The binder covers a surface where strands and helices meet on a virulence factor domain-containing protein from Actinomycetes. The strands offer hydrophobic side chains bordered by arginines, and the helices add methionines and acidic groups. The binder is an 82-residue helical miniprotein that reaches this surface mainly through its first two helices.

Target sequence: MSPRETGPQLSVIWWQDLPAQVVARDAARSARAELHPRFQRAIDRAAMGGGLAGADEYMEHWRTVTRPCGPDLDAEVAAEVAALEQAHPKERVEEIVRAVRDAREDTP

Starting binder: SSELEKLVRGFLRWVRQNLGRDPDIMEEYYELFARYLRRRYEREAESMSEAERREFRADFEELMAGLRRRVEELIREVRERQ

Predicted complex (target, then binder):
């Protein structure tokens, strides 16, 4: 039961292979940090562009990945955002968007 | 109904089924989804006449208010069970 776990945890919300949000929380508070705008713009392009996906398809691609983290929630979210941005430079983000669009176009 | 209405119904069903025990994560998903809906609304409105945009805006604002109420209700229910 994820919502009832004790101790600090960090969650990354993904749409397909694109990160959308980072949040860390404990019993008392939550913290978040801004991801670079390129991620949300990419999600929008992939979700709204060519061969519009239906509502059910869009919703099926959201997922949350959660792990324990250290007690300094602000530091934890900042580190995760930095790591995600380093792992997903603009070129990689464009590759992901292209792959999503290509997979959609192969659907009869 | 419009594509936006279908998205709202899908979102509410999905959240209830997949996040029913995590109200804080529900809030994060609601914020992401609400922003996505507004961007979809803006894109669809670009191709409308002035009269159509006025009606569409009114319908969209009503849809957003309903979405917020439903999400607040879901979060309240989950927190009361915990």

Plausible as they may seem, all structures and binding effects here are computed predictions, not measurements. Each trial mutates the parent sequence, meaning the best binder so far, and is compared with it.

## Trial 1

Do Lys6→Phe, Tyr29→Val and Leu32→Gly make a better or a worse predicted binder?

Result: A much worse one, with no reliable binding pose. In the parent, binder Tyr29 and Leu32, on helix 2, both rest against target Ile13 and Trp62. Tyr29 also hydrogen-bonds to target Thr64 and the Arg63 backbone. Valine and glycine probably leave this hydrophobic patch unfilled, though the change at the peripheral Lys6 may contribute.

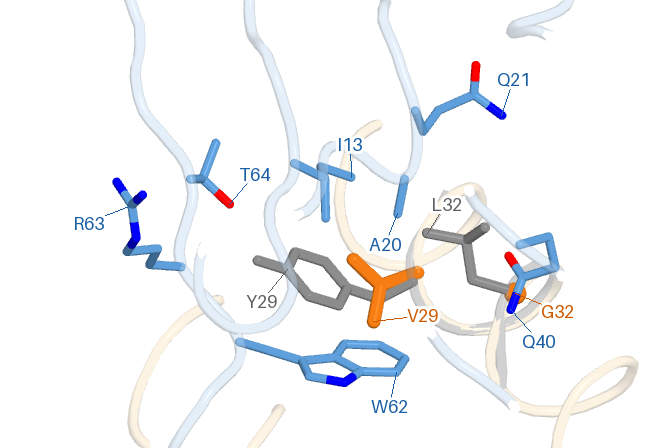
Tyr29→Val and Leu32→Gly laid onto the parent's pose, with old side chains gray, new ones orange and target residues, including Ile13 and Trp62, blue. Only one of the repeated predictions is pictured each time, with dashes for its possible hydrogen bonds; the description keeps to bonds found in a majority of the models.

## Trial 2

Is the Asp22→Val, Tyr29→Lys variant a predicted improvement or regression?

Result: A large regression. Binder Lys29 still hydrogen-bonds to target Thr64 but loses the packing on Ile13 and Trp62, suggesting that a polar tip cannot replace the ring. In the binder's loop, Val22 also gives up a salt bridge to target Arg25.

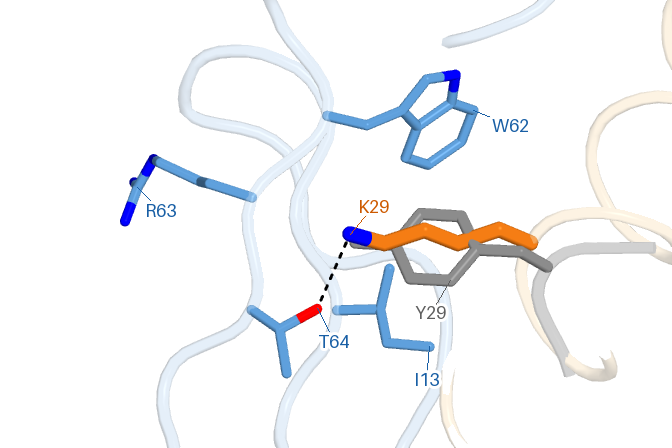
Tyr29→Lys beside target Ile13, Trp62, Arg63 and Thr64.

## Trial 3

Do Leu32→Ile and Arg39→Leu bring about stronger predicted binding?

Result: No, it weakens. Binder Ile32 keeps most of leucine's contacts but misses target Ala20, perhaps because it branches closer to the backbone. Farther along helix 2, Leu39 cannot form arginine's salt bridge to target Asp44. Either loss could be responsible.

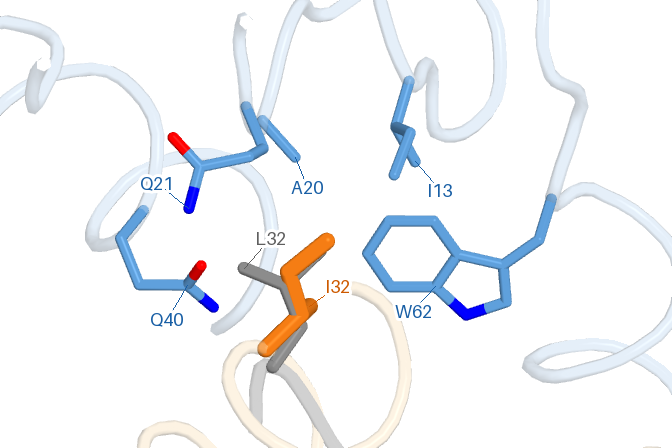
Leu32→Ile beside target Ile13, Ala20, Gln21 and Trp62.

## Trial 4

Do Ile25→Asn, Arg39→Lys and Arg43→Leu make the modelled binder better or worse?

Result: Much worse. Binder Asn25, early in helix 2, trades packing on target Arg25 for a hydrogen bond, while binder Asp22 loses its salt bridge to that arginine. Lys39 touches target Asp44 without a salt bridge, so charge alone seems insufficient there. Leu43 keeps the contact with target Met48.

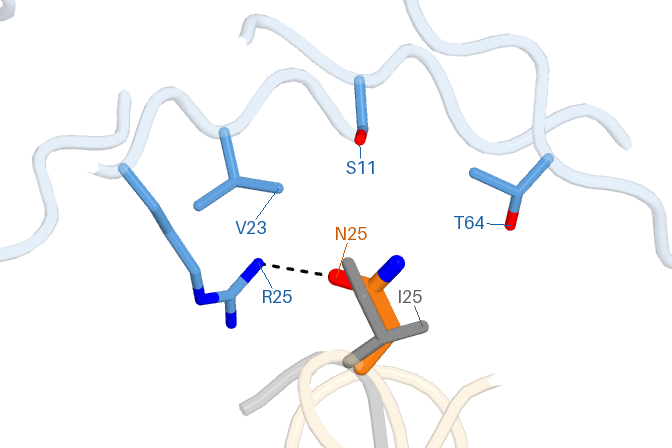
Ile25→Asn beside target Val23, Arg25 and Thr64.

## Trial 5

Is the Trp14→Phe, Phe33→Asn, Ala51→Glu variant expected to be an improvement or a regression?

Result: Neither; it performs on par, so the parent stays. On binder helix 1, Phe14 retains tryptophan's packing against target Met59 and Trp62 but not its hydrogen bond to the Met59 backbone. Asn33 only grazes target Tyr58, and position 51, on helix 3, remains off the interface. Losses here may be offset by new contacts from binder Glu3 and Lys6 to target Leu52.

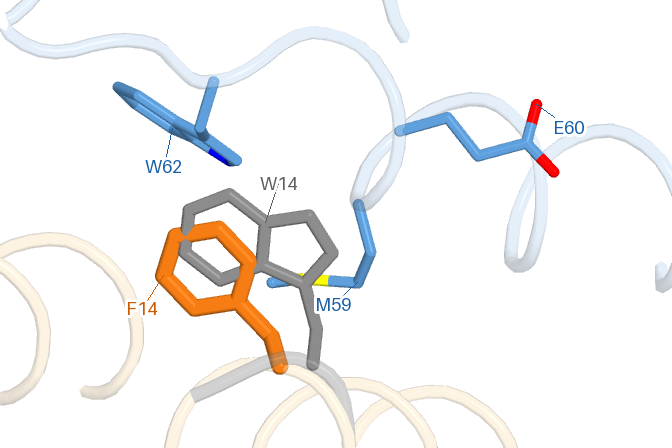
Trp14→Phe beside target Met59, Glu60 and Trp62.

## Trial 6

Do Tyr36→Leu and Arg43→Val strengthen computed binding?

Result: No, it weakens. Binder Tyr36 spans target Ala47, Met48 and Tyr58. The shorter leucine keeps Tyr58 but shifts toward Gln40 and Trp62. Val43 also loses touch with target Met48, so the pair probably leaves that hydrophobic side chain less well covered.

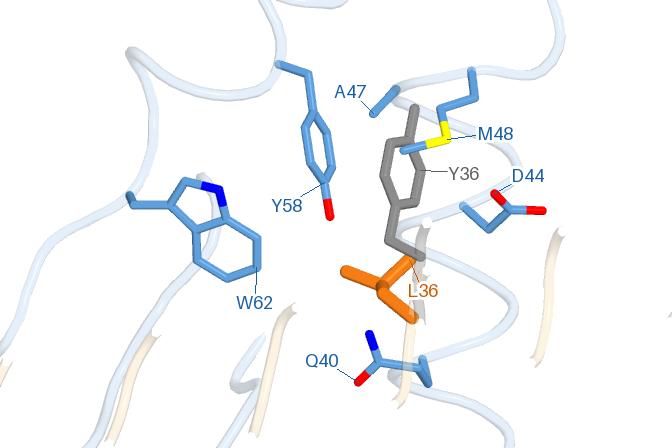
Tyr36→Leu beside target Gln40, Ala47, Met48, Tyr58 and Trp62.

## Trial 7

Do Leu32→Arg, Phe33→Trp and Arg35→Gln give a better or a worse predicted binder?

Result: A far worse one. Of leucine's contacts, binder Arg32 retains only target Trp62, and its charge is probably unwelcome in this hydrophobic patch. Trp33 reaches target Met59, but the binder's helix 1 loses contacts with Asp56, Met59 and Trp62, possibly through crowding. Binder Arg35 had little contact to lose.

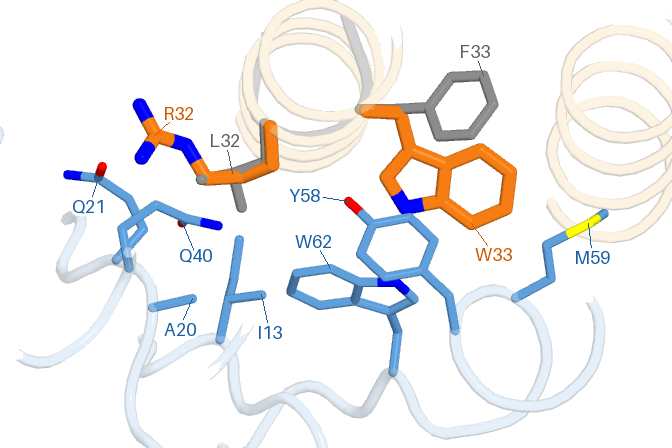
Leu32→Arg and Phe33→Trp beside target Ile13, Tyr58, Met59 and Trp62.

## Trial 8

In predicted binding, is the Trp14→Phe, Ile25→Leu variant an improvement or a regression?

Result: An improvement, and it becomes the parent sequence. Binder Phe14 again lies against target Met59 and Trp62. Leu25 packs on target Thr64 where isoleucine touched Arg25, and binder Phe33 gains contact with target Met59. The new shapes may fit more snugly, and leucine generally suits helices better, but neither mutation is tested alone.

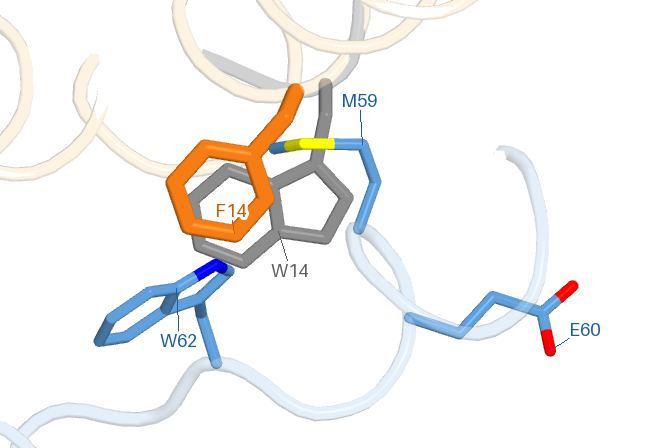
Trp14→Phe beside target Met59, Glu60 and Trp62.

## Trial 9

Do Phe14→Trp, Leu25→Ala and Glu28→Phe lead to stronger modelled binding?

Result: No, it weakens. Binder Trp14 returns without its earlier hydrogen bond, and Ala25 is too short to pack on target Thr64. Phe28, on helix 2, swaps a salt bridge to target Arg32 for packing on Val23, Arg25 and Arg32. Binder Tyr29 loses its bond to the target Arg63 backbone, hinting at a less favorable seating of the helix.

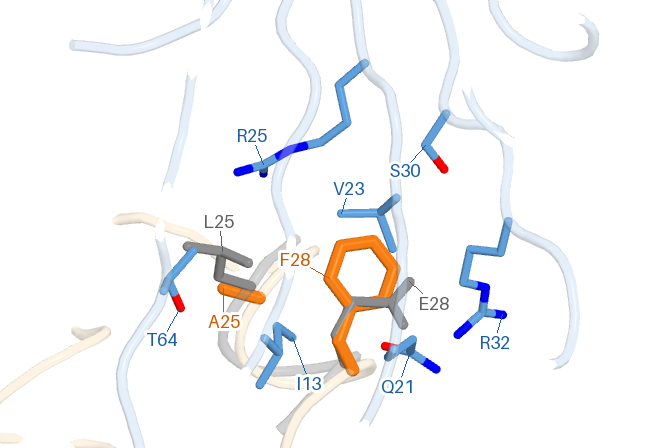
Glu28→Phe and Leu25→Ala beside target Val23, Arg25, Arg32 and Thr64.

## Trial 10

Is the binder predicted to be better or worse with Glu28→Lys, Glu31→Gln and Arg39→Asn?

Result: Much worse. Binder Lys28 puts a positive charge beside target Arg32, likely turning attraction into repulsion, and Gln31 removes a nearby negative charge. Asn39 holds target Asp44 by a hydrogen bond instead of a salt bridge. Binder Arg35 takes over that bridge, apparently without making up the losses.

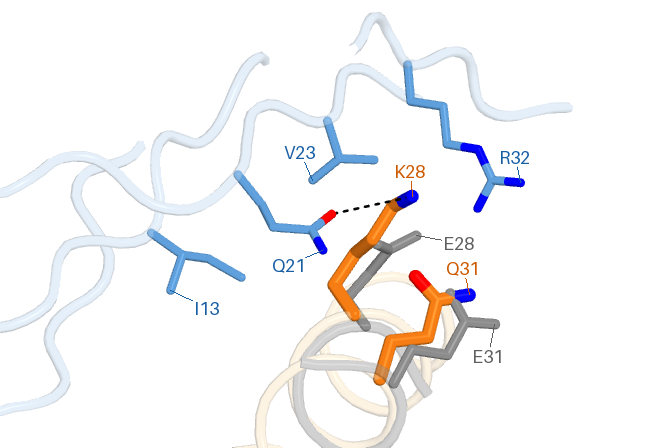
Glu28→Lys and Glu31→Gln beside target Gln21, Val23 and Arg32.

## Trial 11

Is the Glu3→Asp, Asp22→Tyr variant a computed improvement or regression?

Result: A regression. Binder Asp3 loses only a glancing contact with target Leu52. The likelier cost is in the loop, where Tyr22 packs on target Thr64 but gives up the salt bridge to Arg25. Binder Tyr29 also loses its bond to the target Arg63 backbone.

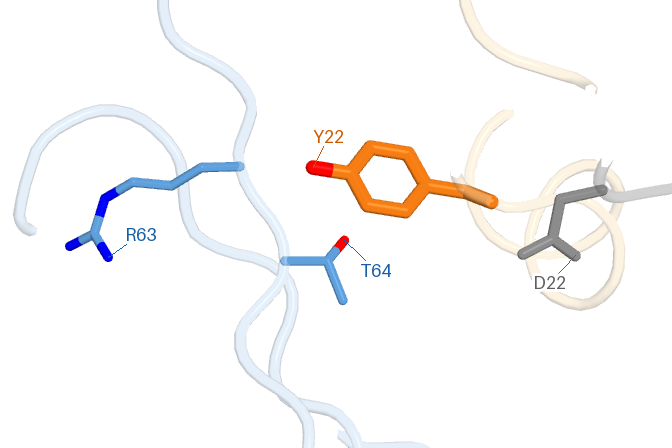
Asp22→Tyr beside target Arg63 and Thr64, with the parent laid onto the variant's pose.

## Trial 12

Do Lys6→Glu, Arg35→Pro and Asp59→Tyr bring about stronger predicted binding?

Result: No; it matches the parent, which is retained. Binder position 6 only brushes target Ala55, and binder positions 35 and 59 have no lasting target contact before or after. Proline usually disrupts a helix, so its apparent tolerance in helix 2 deserves caution.

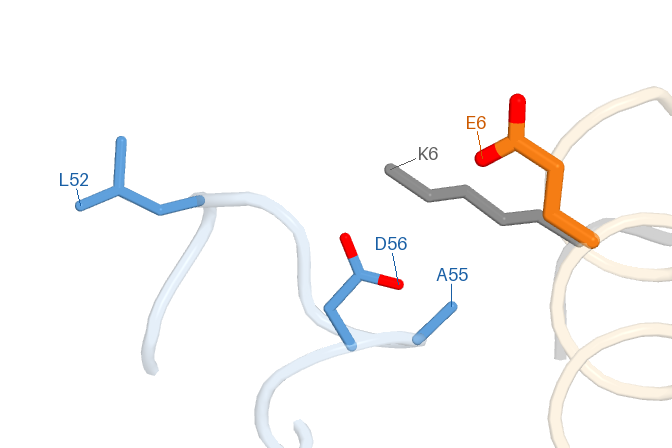
Lys6→Glu beside target Leu52, Ala55 and Asp56.

## Trial 13

Do Leu7→Tyr, Tyr29→Leu and Phe33→Tyr make a better or a worse binder in the prediction?

Result: A much worse one. Binder Leu29 loses both of tyrosine's hydrogen bonds and hardly reaches target Ile13, suggesting that hydrophobicity alone is not enough here. On helix 1, Tyr7 loses leucine's packing against target Ala55 and Tyr58. Binder Tyr33 keeps phenylalanine's contacts.

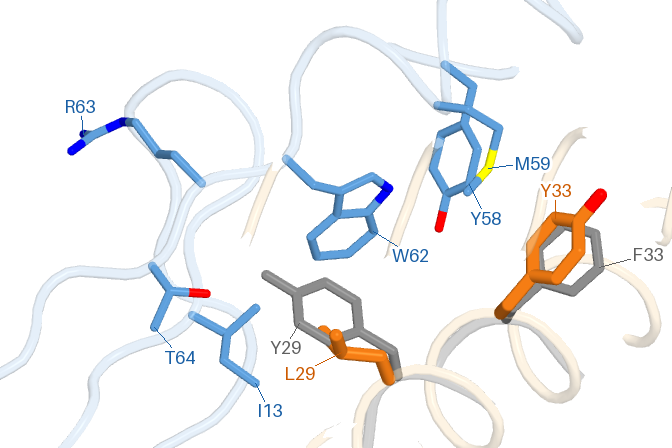
Tyr29→Leu and Phe33→Tyr beside target Ile13, Tyr58, Trp62 and Thr64.

## Trial 14

Is the Glu28→Arg, Leu32→Glu variant expected to improve on the parent sequence or to regress?

Result: It regresses. Both new residues hydrogen-bond to target Gln21, but binder Arg28 sits close to the like-charged target Arg32. Binder Glu32 loses target Ile13 and brings a charge against Trp62. These poorly placed charges probably outweigh the added bonds.

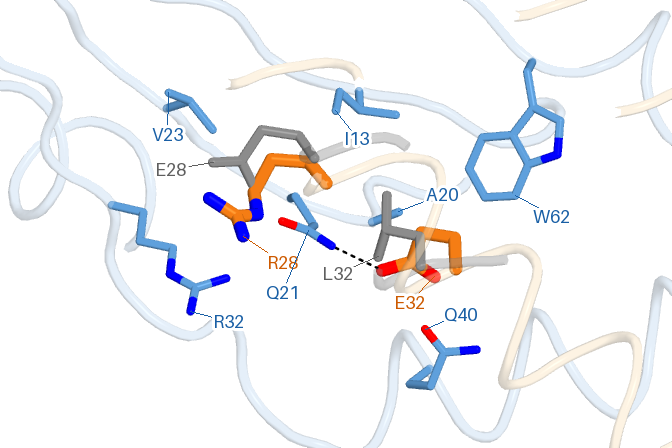
Leu32→Glu and Glu28→Arg beside target Ile13, Gln21, Arg32 and Trp62.

## Trial 15

Do Glu28→Ala, Phe33→Asn and Arg40→Met strengthen predicted binding?

Result: Yes, and all three pass into the new parent sequence. Binder Met40 packs on target Met48, a natural hydrophobic partner that arginine only skimmed. Asn33 gives up target Met59 but hydrogen-bonds to Tyr58. Ala28 drops the salt bridge to target Arg32, which binder Glu31 now supplies, and binder Asp24 gains a hydrogen bond to target Ser30. Asn33 also appeared in the neutral trial 5, and no single mutation can take the credit.

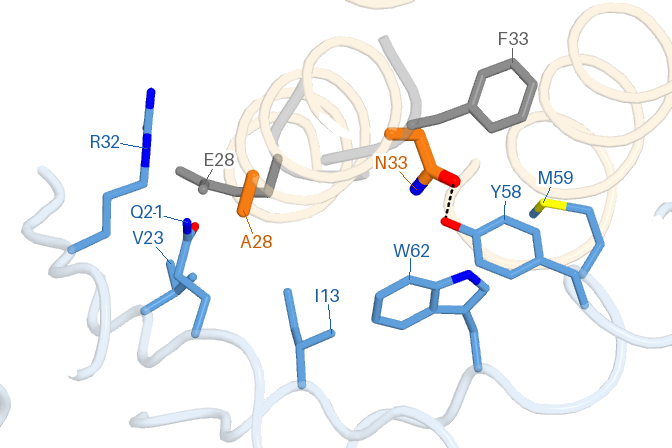
Glu28→Ala and Phe33→Asn beside target Val23, Arg32, Tyr58 and Met59.

## Trial 16

Do Ser2→Gly and Val15→Leu leave the modelled binder better or worse?

Result: Neither; it stays comparable, and the parent is kept. Both positions lie on binder helix 1. Position 2 just brushes target Leu52 with either residue and position 15 stays clear of the target, so little changes at the interface.

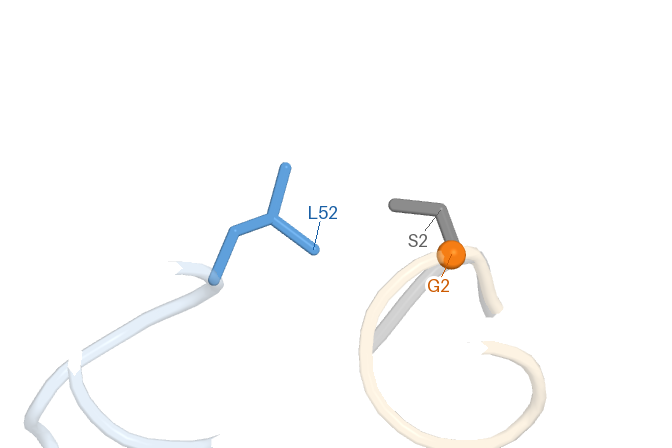
Ser2→Gly beside target Leu52.

## Trial 17

Is the Glu31→Ser, Arg43→Ala variant a predicted improvement or regression?

Result: Neither; it performs on par and is not carried forward. Binder Ser31 loses the salt bridge to target Arg32, and Ala43 only grazes target Met48. Both contacts seem dispensable in this parent, perhaps because the bridge lies at the rim and binder Tyr36 and Met40 still cover the methionine.

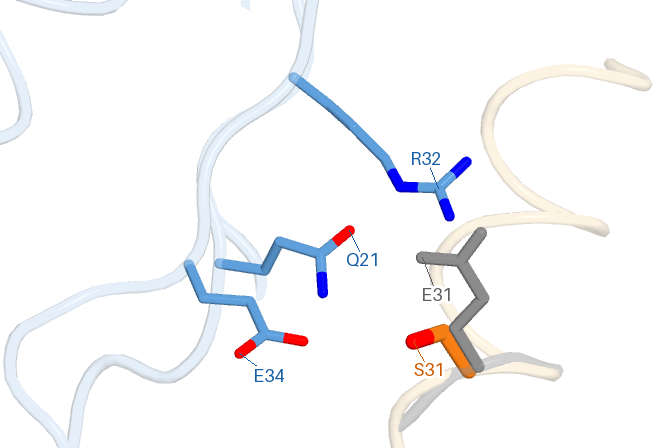
Glu31→Ser beside target Gln21, Arg32 and Glu34.

## The best design

The trial 15 variant is best overall, with a confidently modelled interface and better predicted binding than the start. It carries Trp14→Phe, Ile25→Leu, Glu28→Ala, Phe33→Asn and Arg40→Met.

Final binder: SSELEKLVRGFLRFVRQNLGRDPDLMEAYYELNARYLRRMYEREAESMSEAERREFRADFEELMAGLRRRVEELIREVRERQ

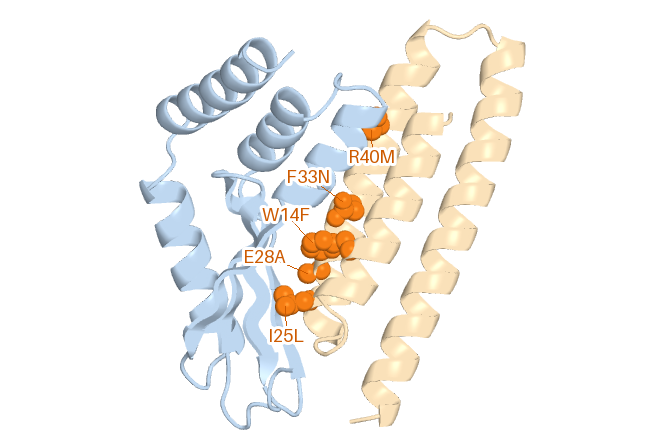
The final complex, with the target pale blue, the binder pale orange and side chains that differ from the start as orange spheres.

## What this target wants

Because mutations always come in groups, these preferences are inferred. The predictions favor a hydrophobic center, with binder Tyr29 and Leu32 on target Ile13 and Trp62, and the tyrosine also hydrogen-bonding to Thr64 and the Arg63 backbone. Every variant replacing either residue is predicted to bind worse.

Around that center, they favor binder Leu25 against the target's strands, Leu7, Phe11 and Phe14 along the target's Ala55–Trp62 stretch, and Tyr36 and Met40 over target Met48. A small residue works at binder position 28, as does an asparagine at 33 that bonds to target Tyr58. At the edges, they favor salt bridges from binder Asp22 to target Arg25 and from binder Arg39 to target Asp44, while binder positions 2, 15, 31 and 43 look more forgiving.

The predictions disfavor losing the tyrosine at binder position 29, shrinking or charging position 32, and placing a positive charge at 28, next to the target's Arg32.